Biochemist: Which surface of the target does the binder cover?

Structural biologist: A mostly helical face of an HTH luxR-type domain-containing protein from unclassified Candidatus Gastranaerophilales. Two binder helices lie across its hydrophobic and polar side chains. All structures and binding effects here are computed, not measured.

Biochemist: The target sequence is: MLGHEITNVKRENSKSILTGRELEYLSLASIGCENKMIGTILTVSKATVKKTFETVFVKLHARNRAHAVTIAFVHNILSEEIIRNITDKYSEKLQKYFYQD

The starting binder, our first working design, is: MSEKEKLKKEIIRRLSFVLYLYEIAMNNYQRRLRSNISEEEREETLQNMPDLKEAVVEATKYFSDEYEKLD

This is the structural model for those sequences.
Amino acid sequence: MLGHEITNVKRENSKSILTGRELEYLSLASIGCENKMIGTILTVSKATVKKTFETVFVKLHARNRAHAVTIAFVHNILSEEIIRNITDKYSEKLQKYFYQD
Amino acid sequence: MSEKEKLKKEIIRRLSFVLYLYEIAMNNYQRRLRSNISEEEREETLQNMPDLKEAVVEATKYFSDEYEKLD
Repeated sequence: MLGHEITNVKRENSKSILTGRELEYLSLASIGCENKMIGTILTVSKATVKKTFETVFVKLHARNRAHAVTIAFVHNILSEEIIRNITDKYSEKLQKYFYQD
Repeated sequence: MSEKEKLKKEIIRRLSFVLYLYEIAMNNYQRRLRSNISEEEREETLQNMPDLKEAVVEATKYFSDEYEKLD
């Protein structure tokens, strides 16, 4: 009866909806980084940051940053581990920006 | 612990972390507003700041809906 099915091939994760780079943008936004700061940290223009968030918001059906963060966490697109990994990766720039007098 | 209960705990843990991120972000926005920033940077910061009450209520609703699916 049953033909060969791919039902046993687990869909690995919903993280594929956002690219790794898009996850970096959203993770930095989640801790309060502005577009200019994100651009400095990721070495991209502010215009690129704005366009990237427009794409992220469309992909997530989000109205704003807080909404996008909630949606991403509800669906396991973002996680505490991802946030921690990204903040560690950019820790020197983040510390300089937030804690430099 | 049953699989269902593990999933319910995970939903609560994720909500708690989202609320923690809201707190972190708000603190950083407020720090930026107290610093010497341009008018453009100030306007951008204010635009990015969530209405915290609205954001918390909305996050709780999203996670509550997921929690109830497990009942």

What does the binder mutation p.Ala25Glu do?

Structural biologist: Ala25, in the first helix, rests against the target's Ile31. With glutamate, the modelled interaction gets much weaker. Glu25 touches target Ile31 and Gly32, probably putting a charge where a small nonpolar group fits better.

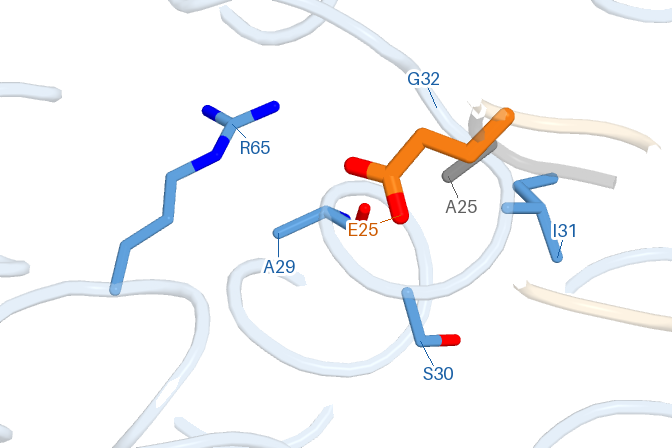
Binder p.Ala25Glu near target Ile31 and Gly32, with the old side chain gray, the new one orange and target residues blue. Here and below, any dashes link polar atoms that lie close in one sampled model; only those that persist from model to model count as bonds in the text.

Biochemist: What about p.Phe17His, in the same helix?

Structural biologist: Phe17 lies against the target's Phe73, Glu80 and Ile83. This design is expected to be a far weaker binder. The pose shifts and His17 retains only Glu80, suggesting that a smaller, polar ring covers the hydrophobic patch poorly.

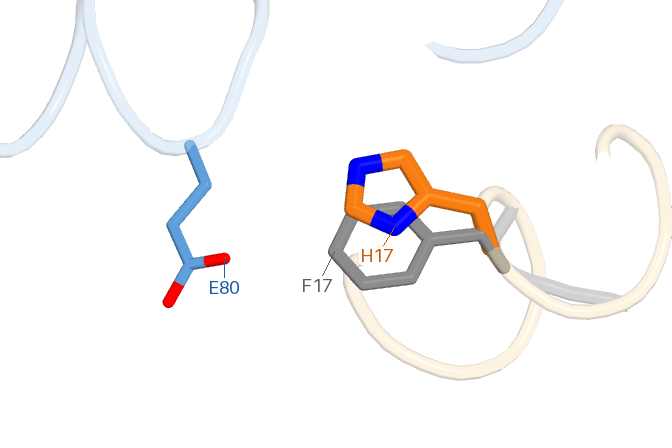
Binder p.Phe17His beside target Glu80, with the old binder laid onto the new pose.

Biochemist: And p.Phe63Leu, in the second helix?

Structural biologist: Phe63 contacts the target's Phe73 and Val74. The mutation is predicted to diminish binding sharply. Leu63 keeps Val74 but loses Phe73, so being hydrophobic seems insufficient without the ring's reach.

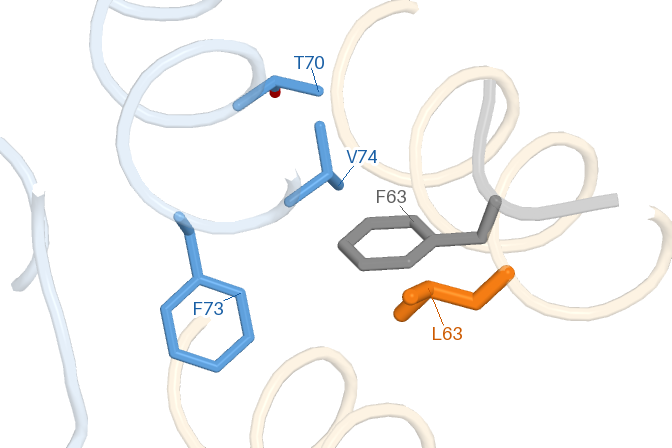
Binder p.Phe63Leu with target Thr70, Phe73 and Val74.

Biochemist: How does p.Arg14Phe fare?

Structural biologist: Arg14, in the first helix, hydrogen-bonds to target Asn76 and the backbone of Phe73 and Val74. The design underperforms badly in silico. Phe14 touches target Thr70 and Phe73, but its ring cannot donate those hydrogen bonds, which is the likely cost.

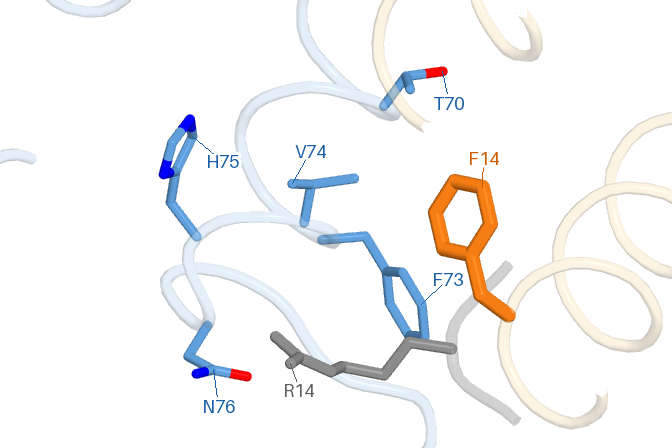
Binder p.Arg14Phe with target Thr70, Phe73, Val74 and Asn76.

Biochemist: What if binder position 17 takes p.Phe17Met?

Structural biologist: That replaces the ring lying against target Phe73, Glu80 and Ile83. The modelled interaction gets far weaker. Met17 only grazes Glu80. Like histidine, it loses the hydrophobic partners, which points to a need for a broad, nonpolar ring.

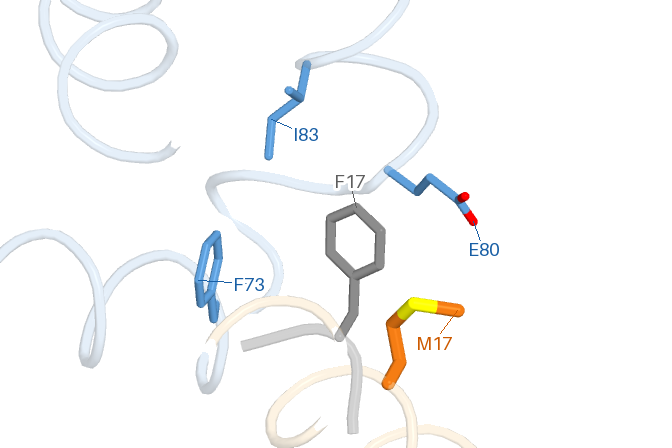
Binder p.Phe17Met with target Phe73, Glu80 and Ile83.

Biochemist: And p.Leu21Ser, a turn along that helix?

Structural biologist: Leu21 also nestles against the target's Phe73 and Ile83. Serine is predicted to diminish binding greatly. It still touches Phe73 and hydrogen-bonds to the backbone of target Ser30, but that apparently cannot replace leucine's nonpolar bulk against Ile83.

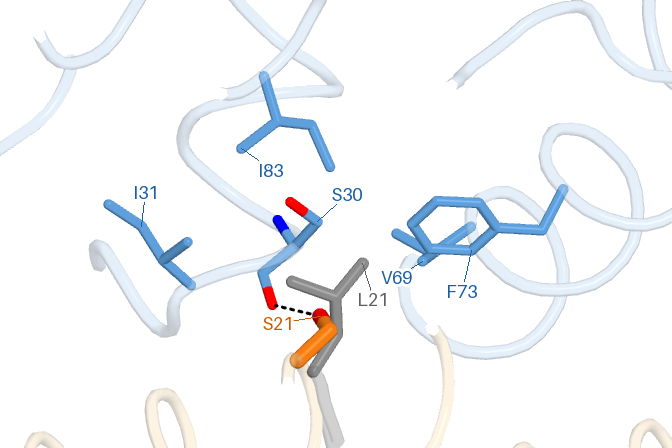
Binder p.Leu21Ser with target Ser30, Phe73 and Ile83.

Biochemist: What happens with p.Tyr62Trp?

Structural biologist: Tyr62, in the second helix, touches target His67 and Thr70 and hydrogen-bonds to His67. A much weaker binder is expected. Trp62 meets target Val74 and His75 instead, and binder Arg14 loses its bonds to target Phe73 and Asn76. The larger ring may disturb the neighboring fit.

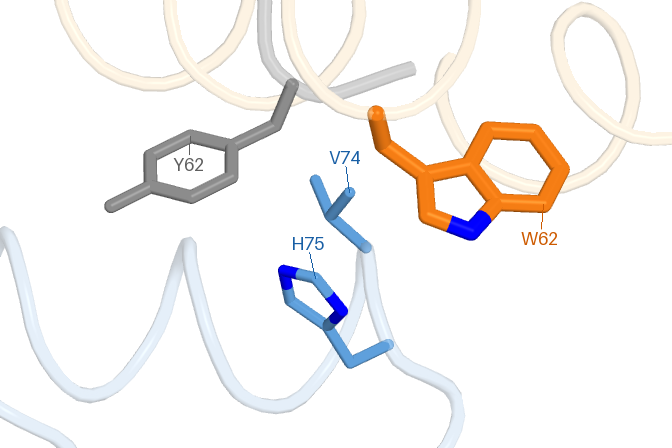
Binder p.Tyr62Trp with target Val74 and His75, the old binder laid onto the new pose.

Biochemist: What does p.Arg14Leu do?

Structural biologist: It replaces the arginine bonded to target Asn76 and the backbone of Phe73 and Val74. The design underperforms severely in silico. No reliable pose emerges, so its contacts are uncertain. Leucine, like phenylalanine, has no side-chain hydrogen-bond donor, a plausible shared cause.

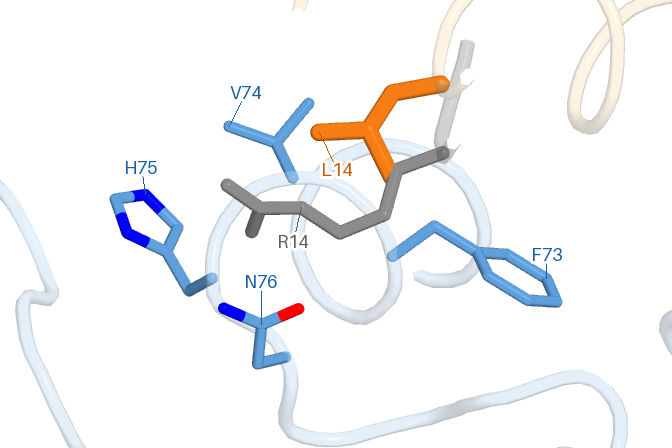
Binder p.Arg14Leu with target Phe73, Val74, His75 and Asn76.

Biochemist: How about p.Ala55Ile?

Structural biologist: Ala55, in the second helix, just brushes the target's Ala66. The modelled interaction gets weaker. Ile55 reaches target Thr70, while binder Tyr22 loses its hydrogen bond to that residue. The branched side chain may crowd this spot.

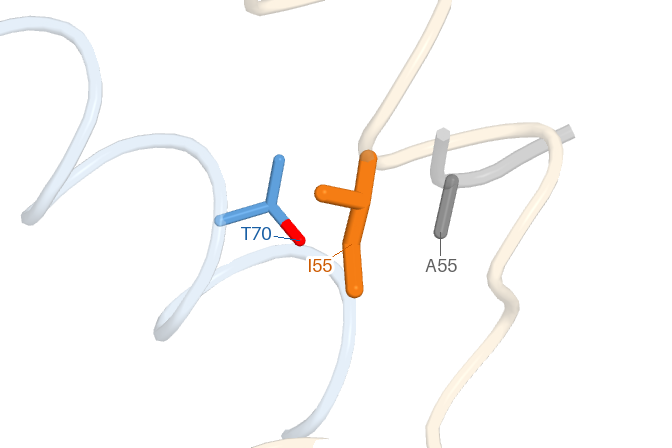
Binder p.Ala55Ile beside target Thr70, with the old binder laid onto the new pose.

Biochemist: And p.Phe63Asn?

Structural biologist: Here an amide replaces the ring against target Phe73 and Val74. Binding is predicted to diminish steeply, and the complex cannot be placed with confidence. Together with leucine, this suggests the position needs a large aromatic surface.

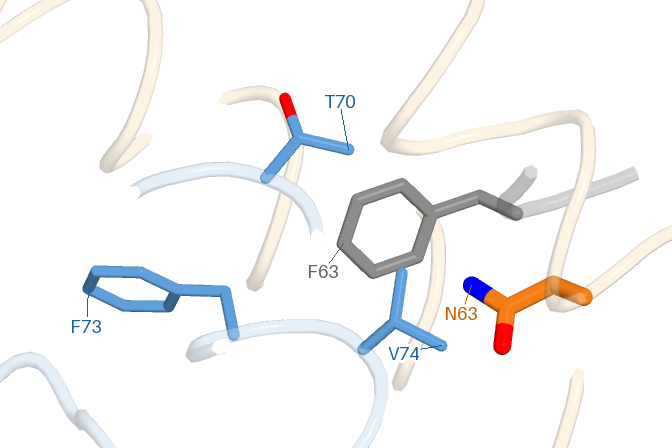
Binder p.Phe63Asn laid onto the earlier pose, with target Thr70, Phe73 and Val74.

Biochemist: What comes of p.Val18Gly?

Structural biologist: Val18, in the first helix, leans on the target's Phe73. This is expected to be a much weaker binder. Gly18 hardly reaches Phe73, the pose moves, and binder Arg14 loses its bonds to target Phe73 and Asn76. Glycine probably leaves a gap and may loosen the helix.

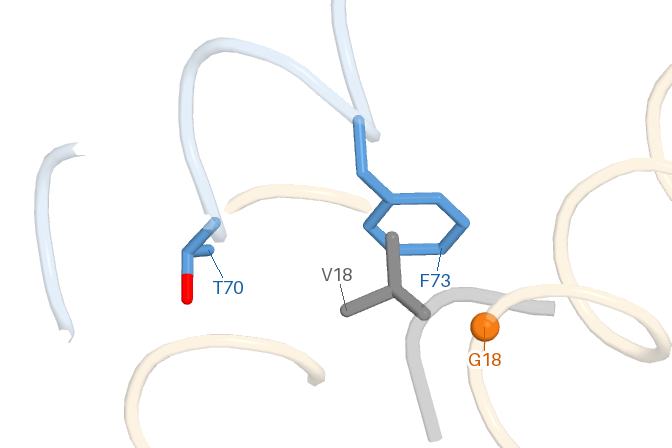
Binder p.Val18Gly with target Thr70 and Phe73.

Biochemist: What about p.Ser35Arg?

Structural biologist: Ser35 sits in the loop between the binder's helices and has no lasting target contact. The design outperforms the start in silico. Arg35 hydrogen-bonds to the backbone of target Phe98, although binder Glu44 loses a bond to target Asn35. Arginine's length probably brings a new partner within reach. This becomes the working design.

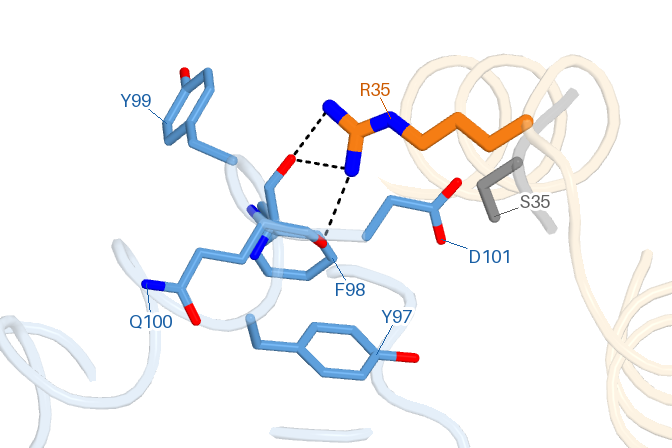
Binder p.Ser35Arg with target Tyr97, Phe98 and Tyr99.

Biochemist: On that background, what does p.Glu66Arg do?

Structural biologist: Glu66, late in the second helix, touches the target's Val74. The charge reversal is predicted to diminish binding heavily. Arg66 finds no stable partner, and binder Arg14 loses its bond to target Phe73. Repulsion between these arginines is conceivable, but the contacts don't establish it.

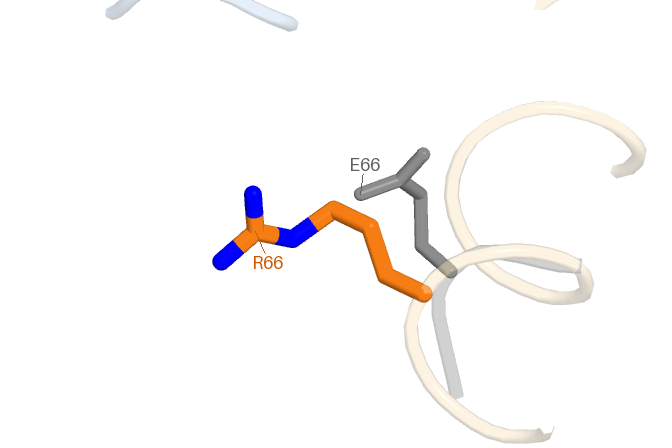
Binder p.Glu66Arg, with the old binder laid onto the new pose and no target residue close enough to draw.

Biochemist: And p.Asn28Asp?

Structural biologist: Asn28, in the first helix, hydrogen-bonds to the backbone of target Ile31 and touches Phe98. The modelled interaction gets far weaker, with no trustworthy pose to inspect. Aspartate has a similar shape but lacks the amide donor, so it may set a negative charge against a backbone carbonyl.

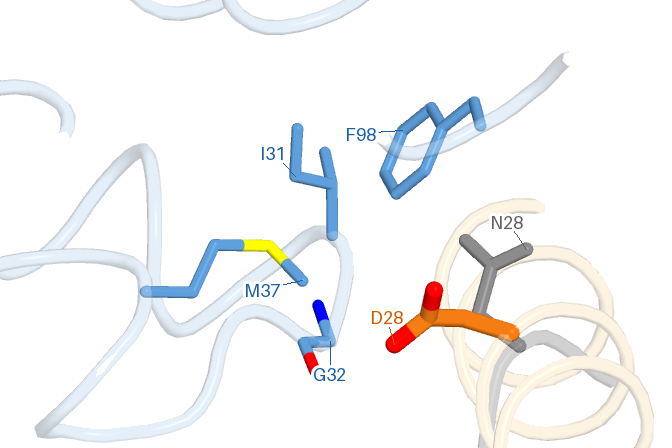
Binder p.Asn28Asp with target Ile31, Gly32 and Phe98.

Biochemist: How does p.Glu44Asp compare?

Structural biologist: Glu44, in the second helix, contacts target Asn35, hydrogen-bonds to its backbone and forms a salt bridge with Lys46. The design falls far below the working design in silico. Asp44 keeps those interactions and adds a bond to the backbone of target Lys36, but sits close to the target's Glu34. Repulsion between the acids may outweigh the gain.

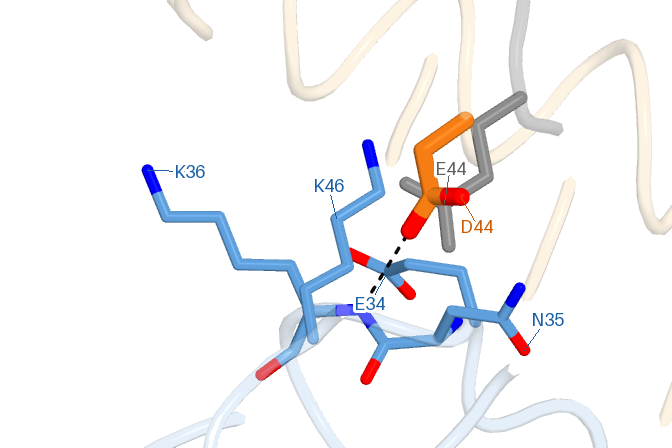
Binder p.Glu44Asp with target Glu34, Asn35, Lys36 and Lys46.

Biochemist: What about p.Tyr29Arg?

Structural biologist: Tyr29, in the first helix, covers the target's Gly32. A far weaker binder is expected. Arg29 still touches Gly32, while binder Phe17 loses target Ile83. A flat ring may suit the exposed backbone better, though the contacts give no clear explanation.

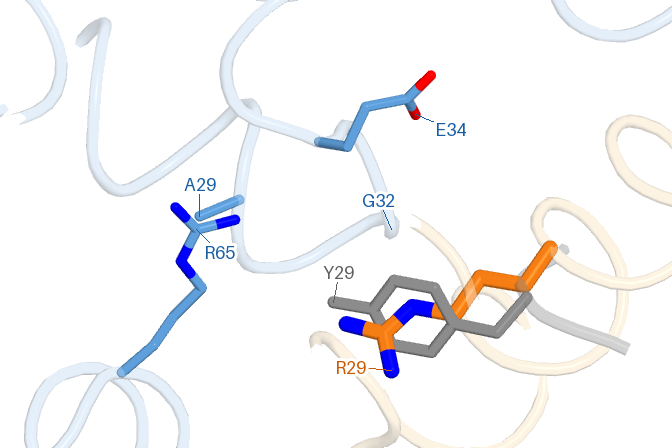
Binder p.Tyr29Arg with target Gly32, Glu34 and Arg65.

Biochemist: And p.Leu7Val?

Structural biologist: Leu7, early in the first helix, makes no persistent target contact. The modelled interaction gets weaker. Val7 makes none either, yet the pose shifts. Any effect is presumably indirect, perhaps because valine is less favorable in helices.

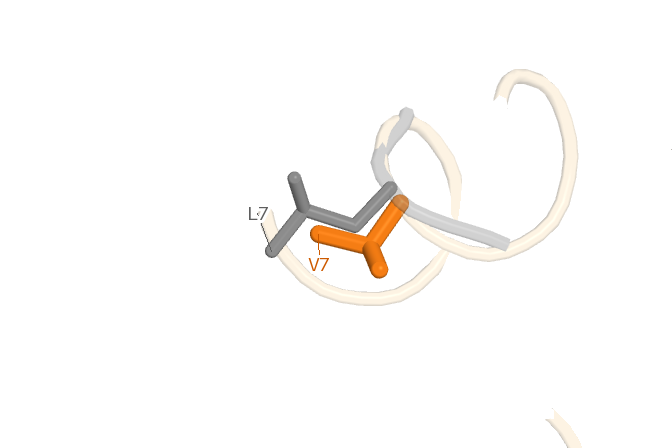
Binder p.Leu7Val, with the old binder laid onto the new pose and no target residue close enough to draw.

Biochemist: What does p.Asn48His do?

Structural biologist: Asn48, in the second helix, touches and hydrogen-bonds to the target's Arg65. Histidine is predicted to boost binding. His48 stays against Arg65 without the hydrogen bond, while binder Glu44 and Asp51 gain bonds to target Asn35 and Asn64, respectively. The ring may sit well against arginine and help settle its neighbors. This mutation is carried forward.

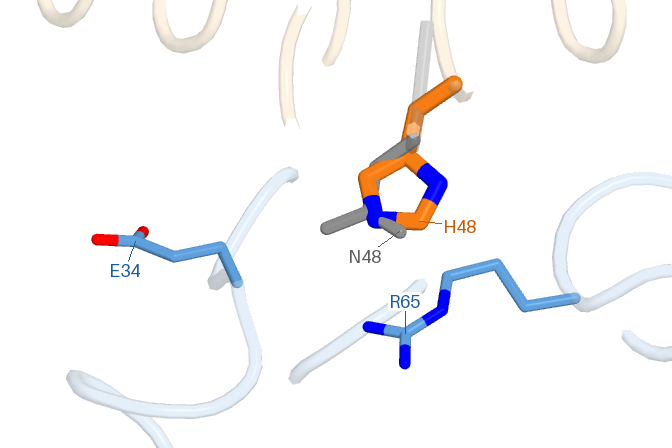
Binder p.Asn48His with target Glu34 and Arg65.

Biochemist: Which design is best overall?

Structural biologist: The one with p.Ser35Arg+p.Asn48His, which is expected to be a stronger binder than the start and has a confidently predicted interface. Here binder Arg35 bonds to the backbone of target Tyr97 rather than Phe98, so its exact partner may vary.

The final sequence is: MSEKEKLKKEIIRRLSFVLYLYEIAMNNYQRRLRRNISEEEREETLQHMPDLKEAVVEATKYFSDEYEKLD

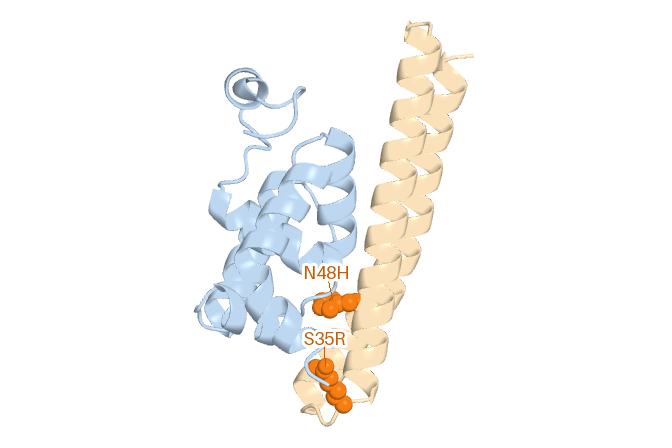
The final complex, with the target pale blue, the binder pale orange and the side chains that differ from the start as orange spheres.

Biochemist: So what does this target want from a binder?

Structural biologist: The predictions favor nonpolar cover for the target's Phe73, Val74 and Ile83, supplied by the binder's aromatic Phe17 and Phe63 and aliphatic Val18 and Leu21. They favor hydrogen-bond donors facing the target's backbone, from binder Arg14, Asn28 and Arg35. At the polar patch, they prefer binder Glu44 to the shorter aspartate, and His48 against target Arg65. Binder positions 25 and 55 do better small, 29 and 62 as tyrosine, 66 as glutamate and 7 as leucine.

They disfavor shrinking the hydrophobic side chains, removing those donors, crowding the alanine sites and placing an acid against target Ile31. Single contacts need cautious reading: binder Tyr22 loses target Ala66 in many designs predicted to be weaker, but also in the best one.